Client: The target is glutaredoxin from Burkholderiaceae: MFTLYGRGWCHLCDDMRDALAPVAAEFGVAVDYIDIDTDAALVARYDEDVPVLLLDGAEVCRHRFDDARVRDALAARR

The starting minibinder is: REEILRRIAELAGMSEERMERYIENMANYIRRRASSREEQIRLARRVASIFVSSFRFESREEREEFERLIIELLILLLQ

This is the structural model for those sequences.
């Protein structure tokens, strides 16, 4: 499962979400989008770092979508 | 007001509609977290700084104009 940390006033977060959607669908992997502004601990951790993309809890990329890294992570997955 | 939005959208390279949505989301974020005019202005400056940091500009002057206009528009919406 992908986890994407983002927020509602973040254009890079929206861009990553849009870029991830077709790749996640291609591999049949669910995406859990989490708005960090709903949780003070997430804000403390990710405030200036969103978007952050994880696959099965391991960070794949942040700030900008990295198609090669995402696909490599999916291939290593099984 | 619409003139500011148009310029901000132009500098960011995105539609006015998309930019307006981010501005409204920032304003709502500020309203939920700041109860005084002074606090709203301080938070608007911080929120604008964070928002601007994700964009790339050809010059420092363009980045400063973009940030200033964002702050101005947020302050107008928070009245």
């Amino acid at each position: 499962m992908f986890t994407l940390y983002g927020r509602g006033w973040c254009h890079l977060c929206d861009d990553m979400r849009d870029a991830l959607a077709p790749v996640a669908a291609e591999f049949g992997v669910a995406v859990d989008y989490i708005d960090i502004d709903t949780d003070a601990a997430l804000v403390a951790r990710y405030d200036e770092d969103v978007p952050v993309l994880l696959l099965d809890g391991a960070e794949v990329c942040r700030h900008r979508f990295d198609d090669a890294r995402v696909r490599d992570a999916l291939a290593a997955r099984r | 007001r619409e003139e500011i939005l148009r310029r901000i959208a132009e500098l960011a390279g995105m539609s006015e509609e998309r930019m307006e949505r981010y501005i409204e989301n920032m304003a709502n974020y500020i309203r939920r977290r700041a109860s005084s005019r002074e606090e709203q202005i301080r938070l608007a400056r911080r929120v604008a700084s964070i928002f601007v940091s994700s964009f790339r500009f050809e010059s420092r002057e363009e980045r400063e104009e973009f940030e200033r206009l964002i702050i101005e528009l947020l302050i107008l919406l928070l009245q």

Consultant: Every structure here, and every gain, loss or tie, is a computed estimate rather than a measurement.

Client: The first candidate is R18K/Y29H/F51V. On the binder's second helix, R18 forms a salt bridge with target D15, and Y29 rests against target W9 and D37. F51, on the third helix, also touches W9.

Consultant: The set is predicted to be tolerated, and the starting design stays. K18 loses the bridge, while H29 and V51 keep their predecessors' partners. Those two positions seem able to take smaller side chains.

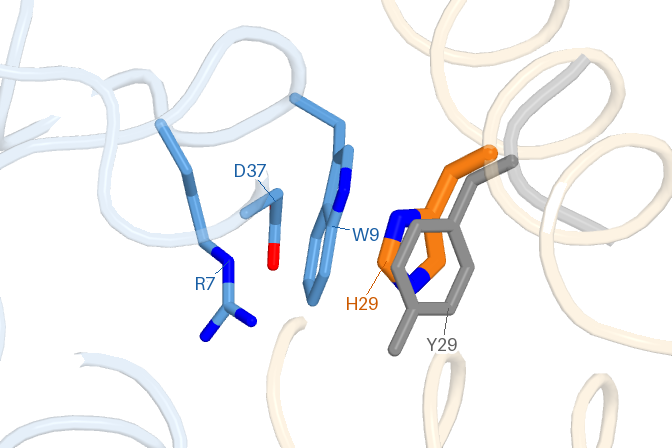
Y29H beside target R7, W9 and D37, with the old side chain gray, the new one orange and target residues blue. In every panel, a dashed line is a polar contact in that particular model; a bond that most other predictions lack is treated as absent in the text.

Client: What about M14Y/Y22N/R33I? Binder loop residue M14 grazes target H11. Y22 lies across target W9, C10, H11 and D14, hydrogen bonding to D14, and R33 bonds to the target's D37 backbone.

Consultant: It ranks worse. Y14 and N22 make hydrogen bonds, but N22 covers less of the target, I33 has no steady contact, and binder R46 loses its salt bridge to target D47. The new bonds may not repay the lost ring and arginine contacts.

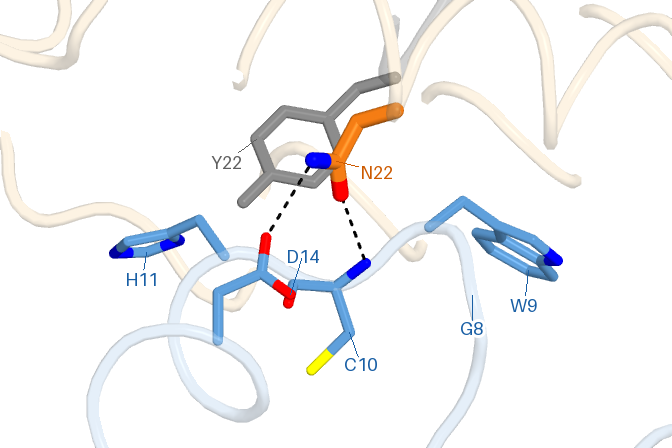
Y22N with target G8, W9, C10, H11 and D14.

Client: Next is R21Y/I50R/S54Y. R21 has no steady partner. On the third helix, I50 touches target W9, while S54 hydrogen bonds to target H11 and touches L12.

Consultant: This is predicted to be highly advantageous and becomes the best design so far. R50 keeps the W9 contact and forms salt bridges with target D47 and E48, despite lying near positive R7; binder R46 gives up its bridge. Y54 hydrogen bonds to target R7 and covers W9, C10 and L12, while Y21 only brushes the target. Charge pairing and broader packing probably contribute, though the changes share the credit.

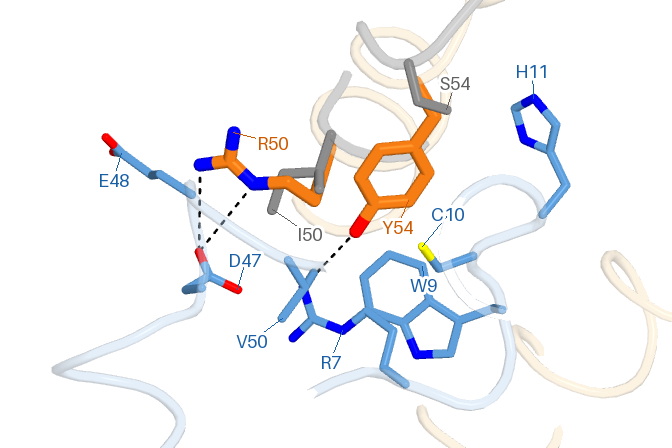
S54Y and I50R with target R7, W9, C10, H11, D47, E48 and V50.

Client: On that design, how does Y22E/Y29F/F51L fare? All three original rings touch target W9, and Y22 also bonds to target D14.

Consultant: It ranks far worse, and no reliable bound arrangement emerges, so there are no new contacts to read. Replacing a ring with a negative charge beside the target's acidic D14 is a plausible cause.

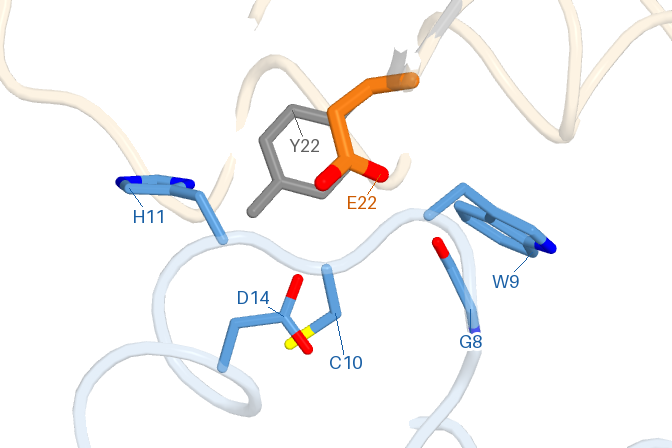
Y22E laid onto the earlier design's pose, with target G8, W9, C10, H11 and D14.

Client: And Y22R/R33K/R56L? Y22 spans target W9 to H11 plus D14, R33 bonds to the target's D37 backbone, and loop residue R56 has no steady partner here.

Consultant: Expect these to hurt badly. The binder's placement is uncertain. Arginine could in principle pair with target D14, so the shape of residue 22 may matter more than its charge, although the other changes cloud that inference.

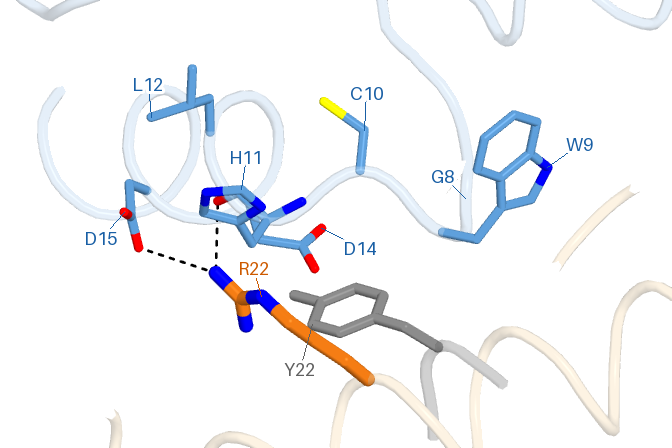
Y22R with target G8, W9, C10, H11, L12, D14 and D15.

Client: Take Y21F/Y22E/R33L. Y21 skims target G8 and D14, Y22 covers the patch around target C10, and R33 reaches the target's D37 backbone.

Consultant: The combination is predicted to be very damaging, with no trustworthy complex. E22 again brings acid near acid, and leucine's side chain cannot donate arginine's hydrogen bond. Either could contribute.

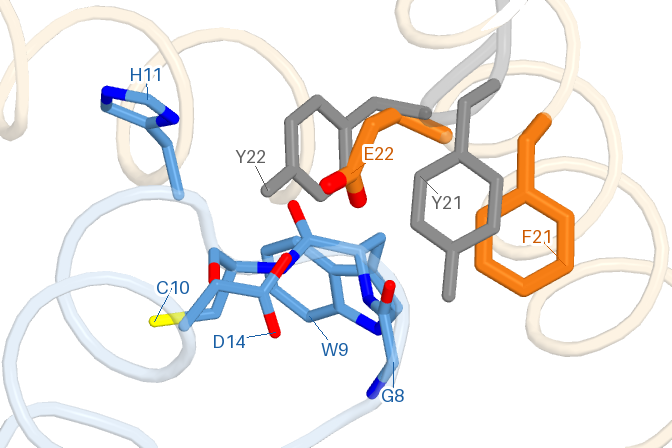
Y22E and Y21F with target G8, W9, C10, H11 and D14.

Client: What of F51L/F55R? F51 sits against target W9, and F55, in the loop after the third helix, against target H11.

Consultant: That pair ranks far worse, and the model cannot place it convincingly. Since valine was tolerated at binder position 51, losing the ring beside target H11 is a reasonable suspect, but leucine is not cleared.

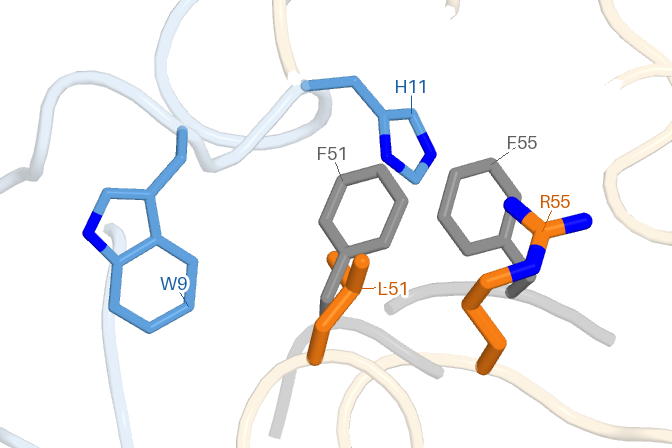
F55R and F51L with target W9 and H11.

Client: Then Y22K/Y54S. Both tyrosines touch target W9 and C10, with Y22 bonding to target D14 and Y54 to target R7.

Consultant: A large loss is predicted, again without a dependable binding geometry. Removing both rings probably strips away much of the packing around that target loop.

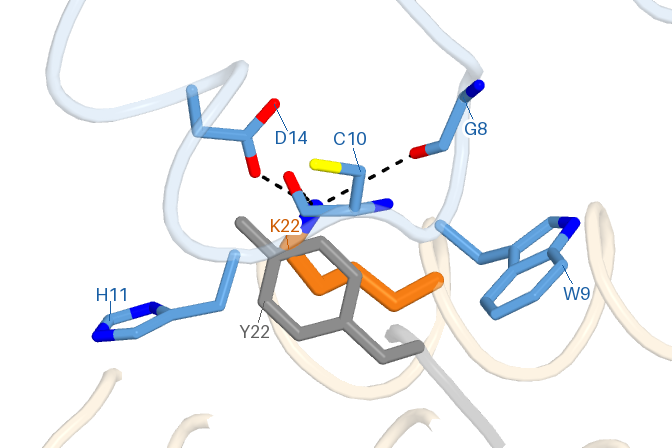
Y22K with target G8, W9, C10, H11 and D14.

Client: How about F51A/F55Y? These phenylalanines contact target W9 and H11, respectively.

Consultant: The pair is expected to help and is carried forward as the best design so far. A51 and Y55 keep those partners, while binder Y54 gains packing against target R7 and a backbone hydrogen bond to H11. Less bulk at 51 may let the helix settle, though neither change is tested alone.

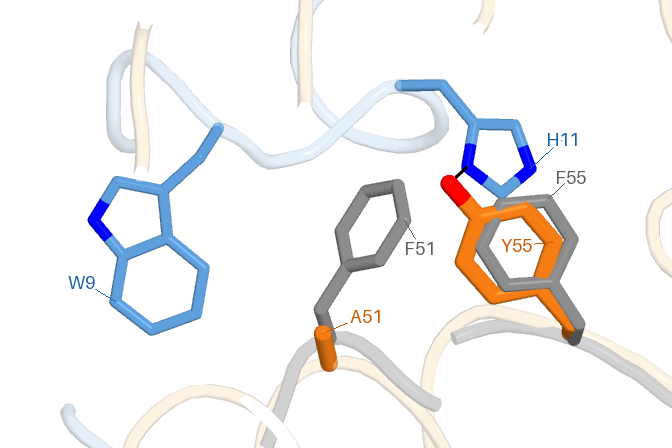
F55Y and F51A with target W9 and H11.

Client: Next comes M14I/R56E. M14 now rests on target H11, and R56 lies near the target's similarly charged R64.

Consultant: It ranks far worse. E56 does form a salt bridge with R64, but I14 only grazes H11. Branched isoleucine may suit the binder loop less well than flexible methionine. An attractive new charge pair does not guarantee a better design.

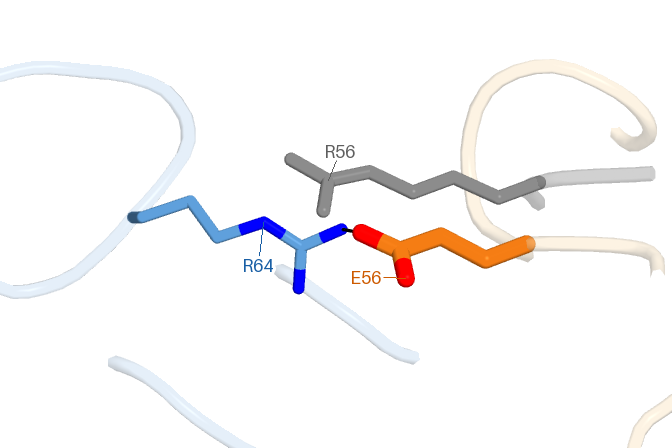
R56E with target R64.

Client: And R18E/Y29H? R18 pairs with target D15, while Y29 touches target W9 and D37.

Consultant: These are predicted to be tolerated, leaving the best design so far unchanged. H29 keeps both contacts and E18 has no steady partner. Even reversing the charge costs little here, suggesting the D15 bridge is dispensable.

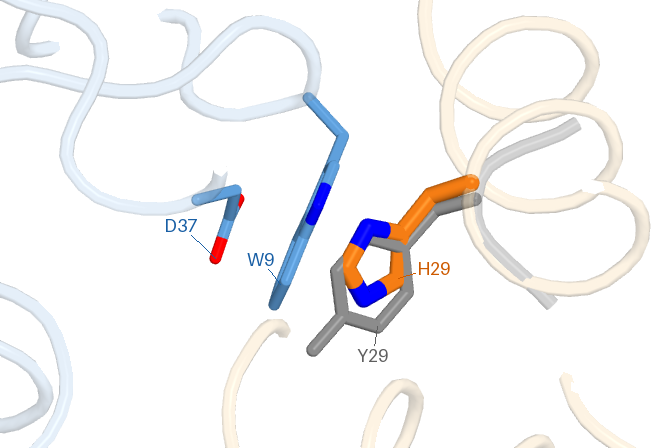
Y29H with target W9 and D37.

Client: What about M14I/Y29H, where M14 contacts target H11 and Y29 contacts target W9 and D37?

Consultant: This one is expected to hurt. H29 holds its partners, but I14 hardly reaches H11. Since H29 appears in two tolerated candidates, isoleucine is the likelier culprit.

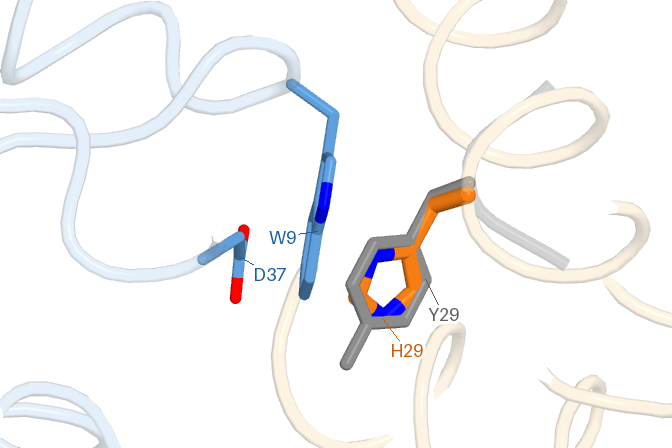
Y29H beside target W9 and D37.

Client: Consider M14I/A27L/Y29H. M14 and Y29 have those same partners, and A27, on the second helix, has no steady target contact.

Consultant: It also ranks worse. L27 stays off the target, H29 keeps its contacts, and this time I14 does rest on target H11. The contacts don't explain the loss.

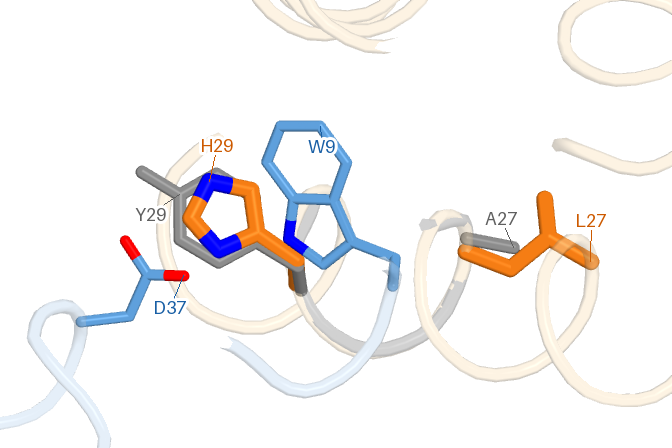
Y29H and A27L with target W9 and D37.

Client: And M14I/Y21R/Y29H? Y21 just brushes target D14, M14 meets target H11, and Y29 meets target W9 and D37.

Consultant: The prediction is that they are severely damaging. R21 finds no steady partner, I14 only skims H11, and H29 keeps D37 but loses W9. Y21 may support the arrangement more than its light contact suggests.

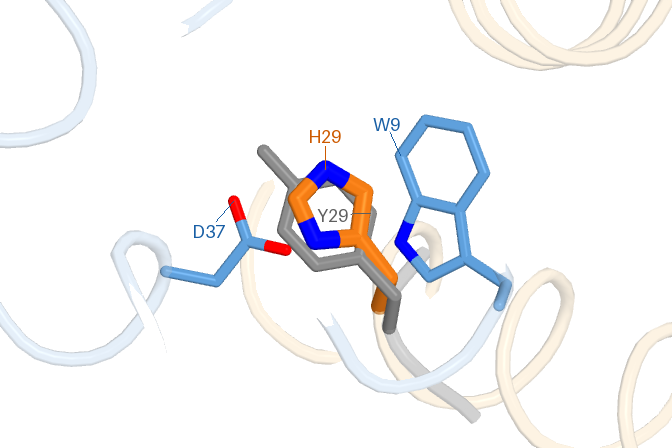
Y29H shown with target W9 and D37.

Client: Now Y29H/I75A. Y29 touches target W9 and D37, while I75, on the fourth helix, has no steady target contact.

Consultant: This ranks better and becomes the best design so far. H29 keeps both partners, and A75 stays off the target. The contacts offer no explanation; an effect within the binder's own fold is possible.

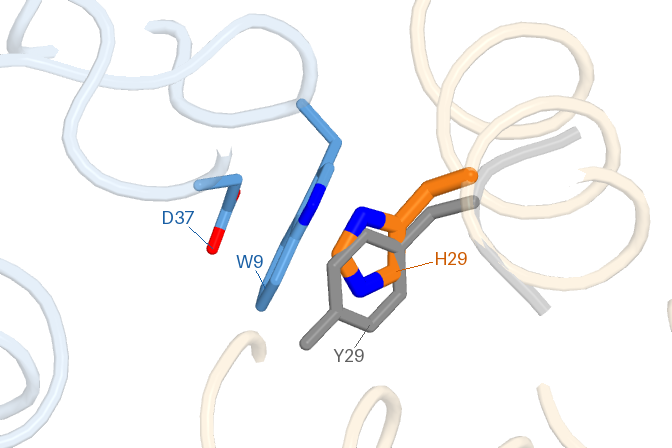
Y29H next to target W9 and D37.

Client: From there, what does R18K/M26A do? R18 bridges to target D15, and M26, on the second helix, lies against target W9.

Consultant: It is predicted to be damaging. K18 loses the bridge, A26 still touches W9, and binder Y54 loses contact with target V50. Earlier tolerance at binder position 18 points toward M26A, perhaps because alanine fills less space beside the tryptophan.

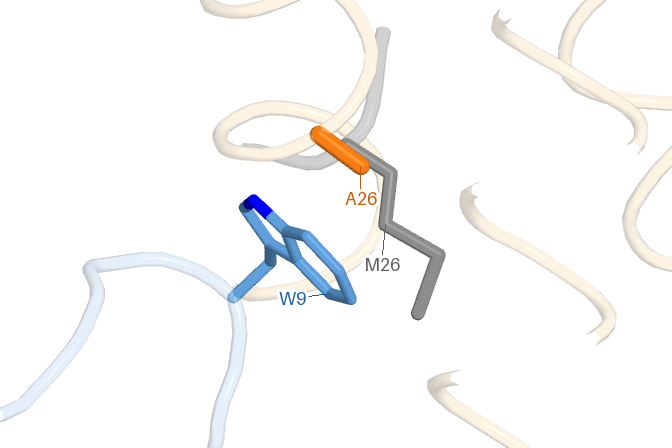
M26A with target W9.

Client: What about Y21R/Y54G/Y55F? Y21 grazes target D14 and Y55 touches target H11. Y54 contacts target R7, W9, C10, L12 and V50, hydrogen bonding to R7 and, through its backbone, H11.

Consultant: These are expected to hurt greatly. R21 gains a salt bridge with D14 and F55 stays on H11, but G54 retains only the backbone bond. Losing so much packing is the likeliest cause, and glycine may also loosen the helix.

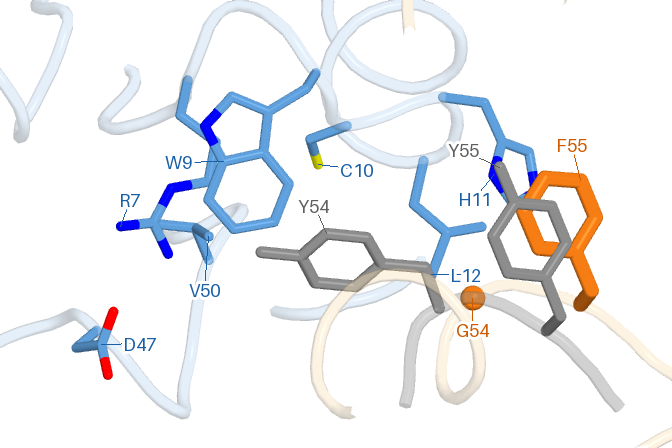
Y54G and Y55F with target R7, W9, C10, H11, L12, D47 and V50.

Client: And Y22F/R50I? Y22 covers target W9 to H11 and bonds to D14. R50 touches target W9 and bridges to D47 and E48.

Consultant: The candidate ranks worse. F22 preserves the packing but lacks the hydroxyl that bonds to D14. I50 touches W9 and D47 without either salt bridge. Binder Y54 gains a bond to the target's D47 backbone, apparently too little to offset those polar losses.

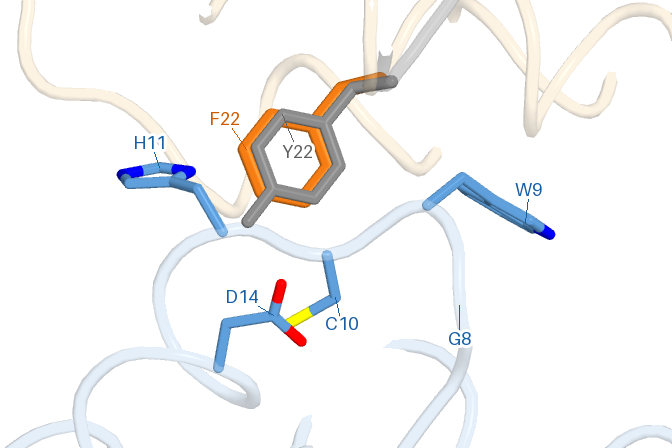
Y22F with target G8, W9, C10, H11 and D14.

Client: Which design is best overall?

Consultant: The one carrying R21Y/Y29H/I50R/F51A/S54Y/F55Y/I75A. It ranks far better than the start, with a confidently predicted interface. Its sequence is: REEILRRIAELAGMSEERMEYYIENMANHIRRRASSREEQIRLARRVASRAVSYYRFESREEREEFERLIIELLALLLQ

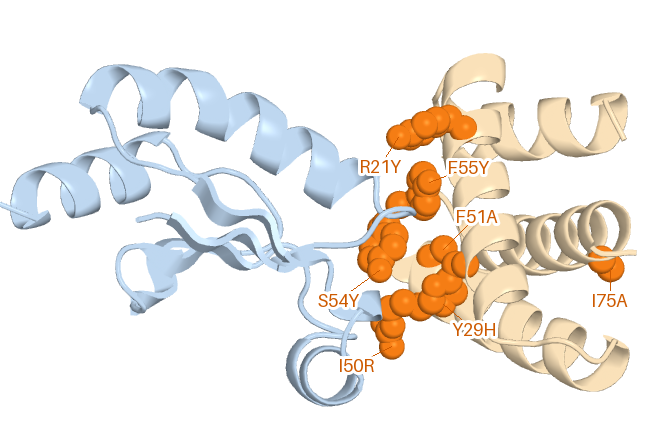
The whole final complex, with the target pale blue, the binder pale orange and side chains that differ from the start as orange spheres.

Client: So what does this target want from a binder?

Consultant: The predictions favor surrounding target W9 and its neighbors C10 and H11 with two helices. Tyrosines at binder positions 22 and 54 appear central, combining broad packing with hydrogen bonds to target D14 and R7. Arginine at binder 50 suits the target's acidic D47 and E48.

Around target W9, the favored binder has methionine at 26, histidine or tyrosine at 29, and a small residue at 51. Methionine at 14 and an aromatic ring at 55 flank target H11. Binder N25 and R33 bond to the target backbone at G8 and D37, while position 18 seems permissive.

The predictions argue against charged residues at binder 22, removing the ring at 54, isoleucine at 14, and trading packing for a peripheral salt bridge. Because the changes came in groups, each single-position preference remains an inference.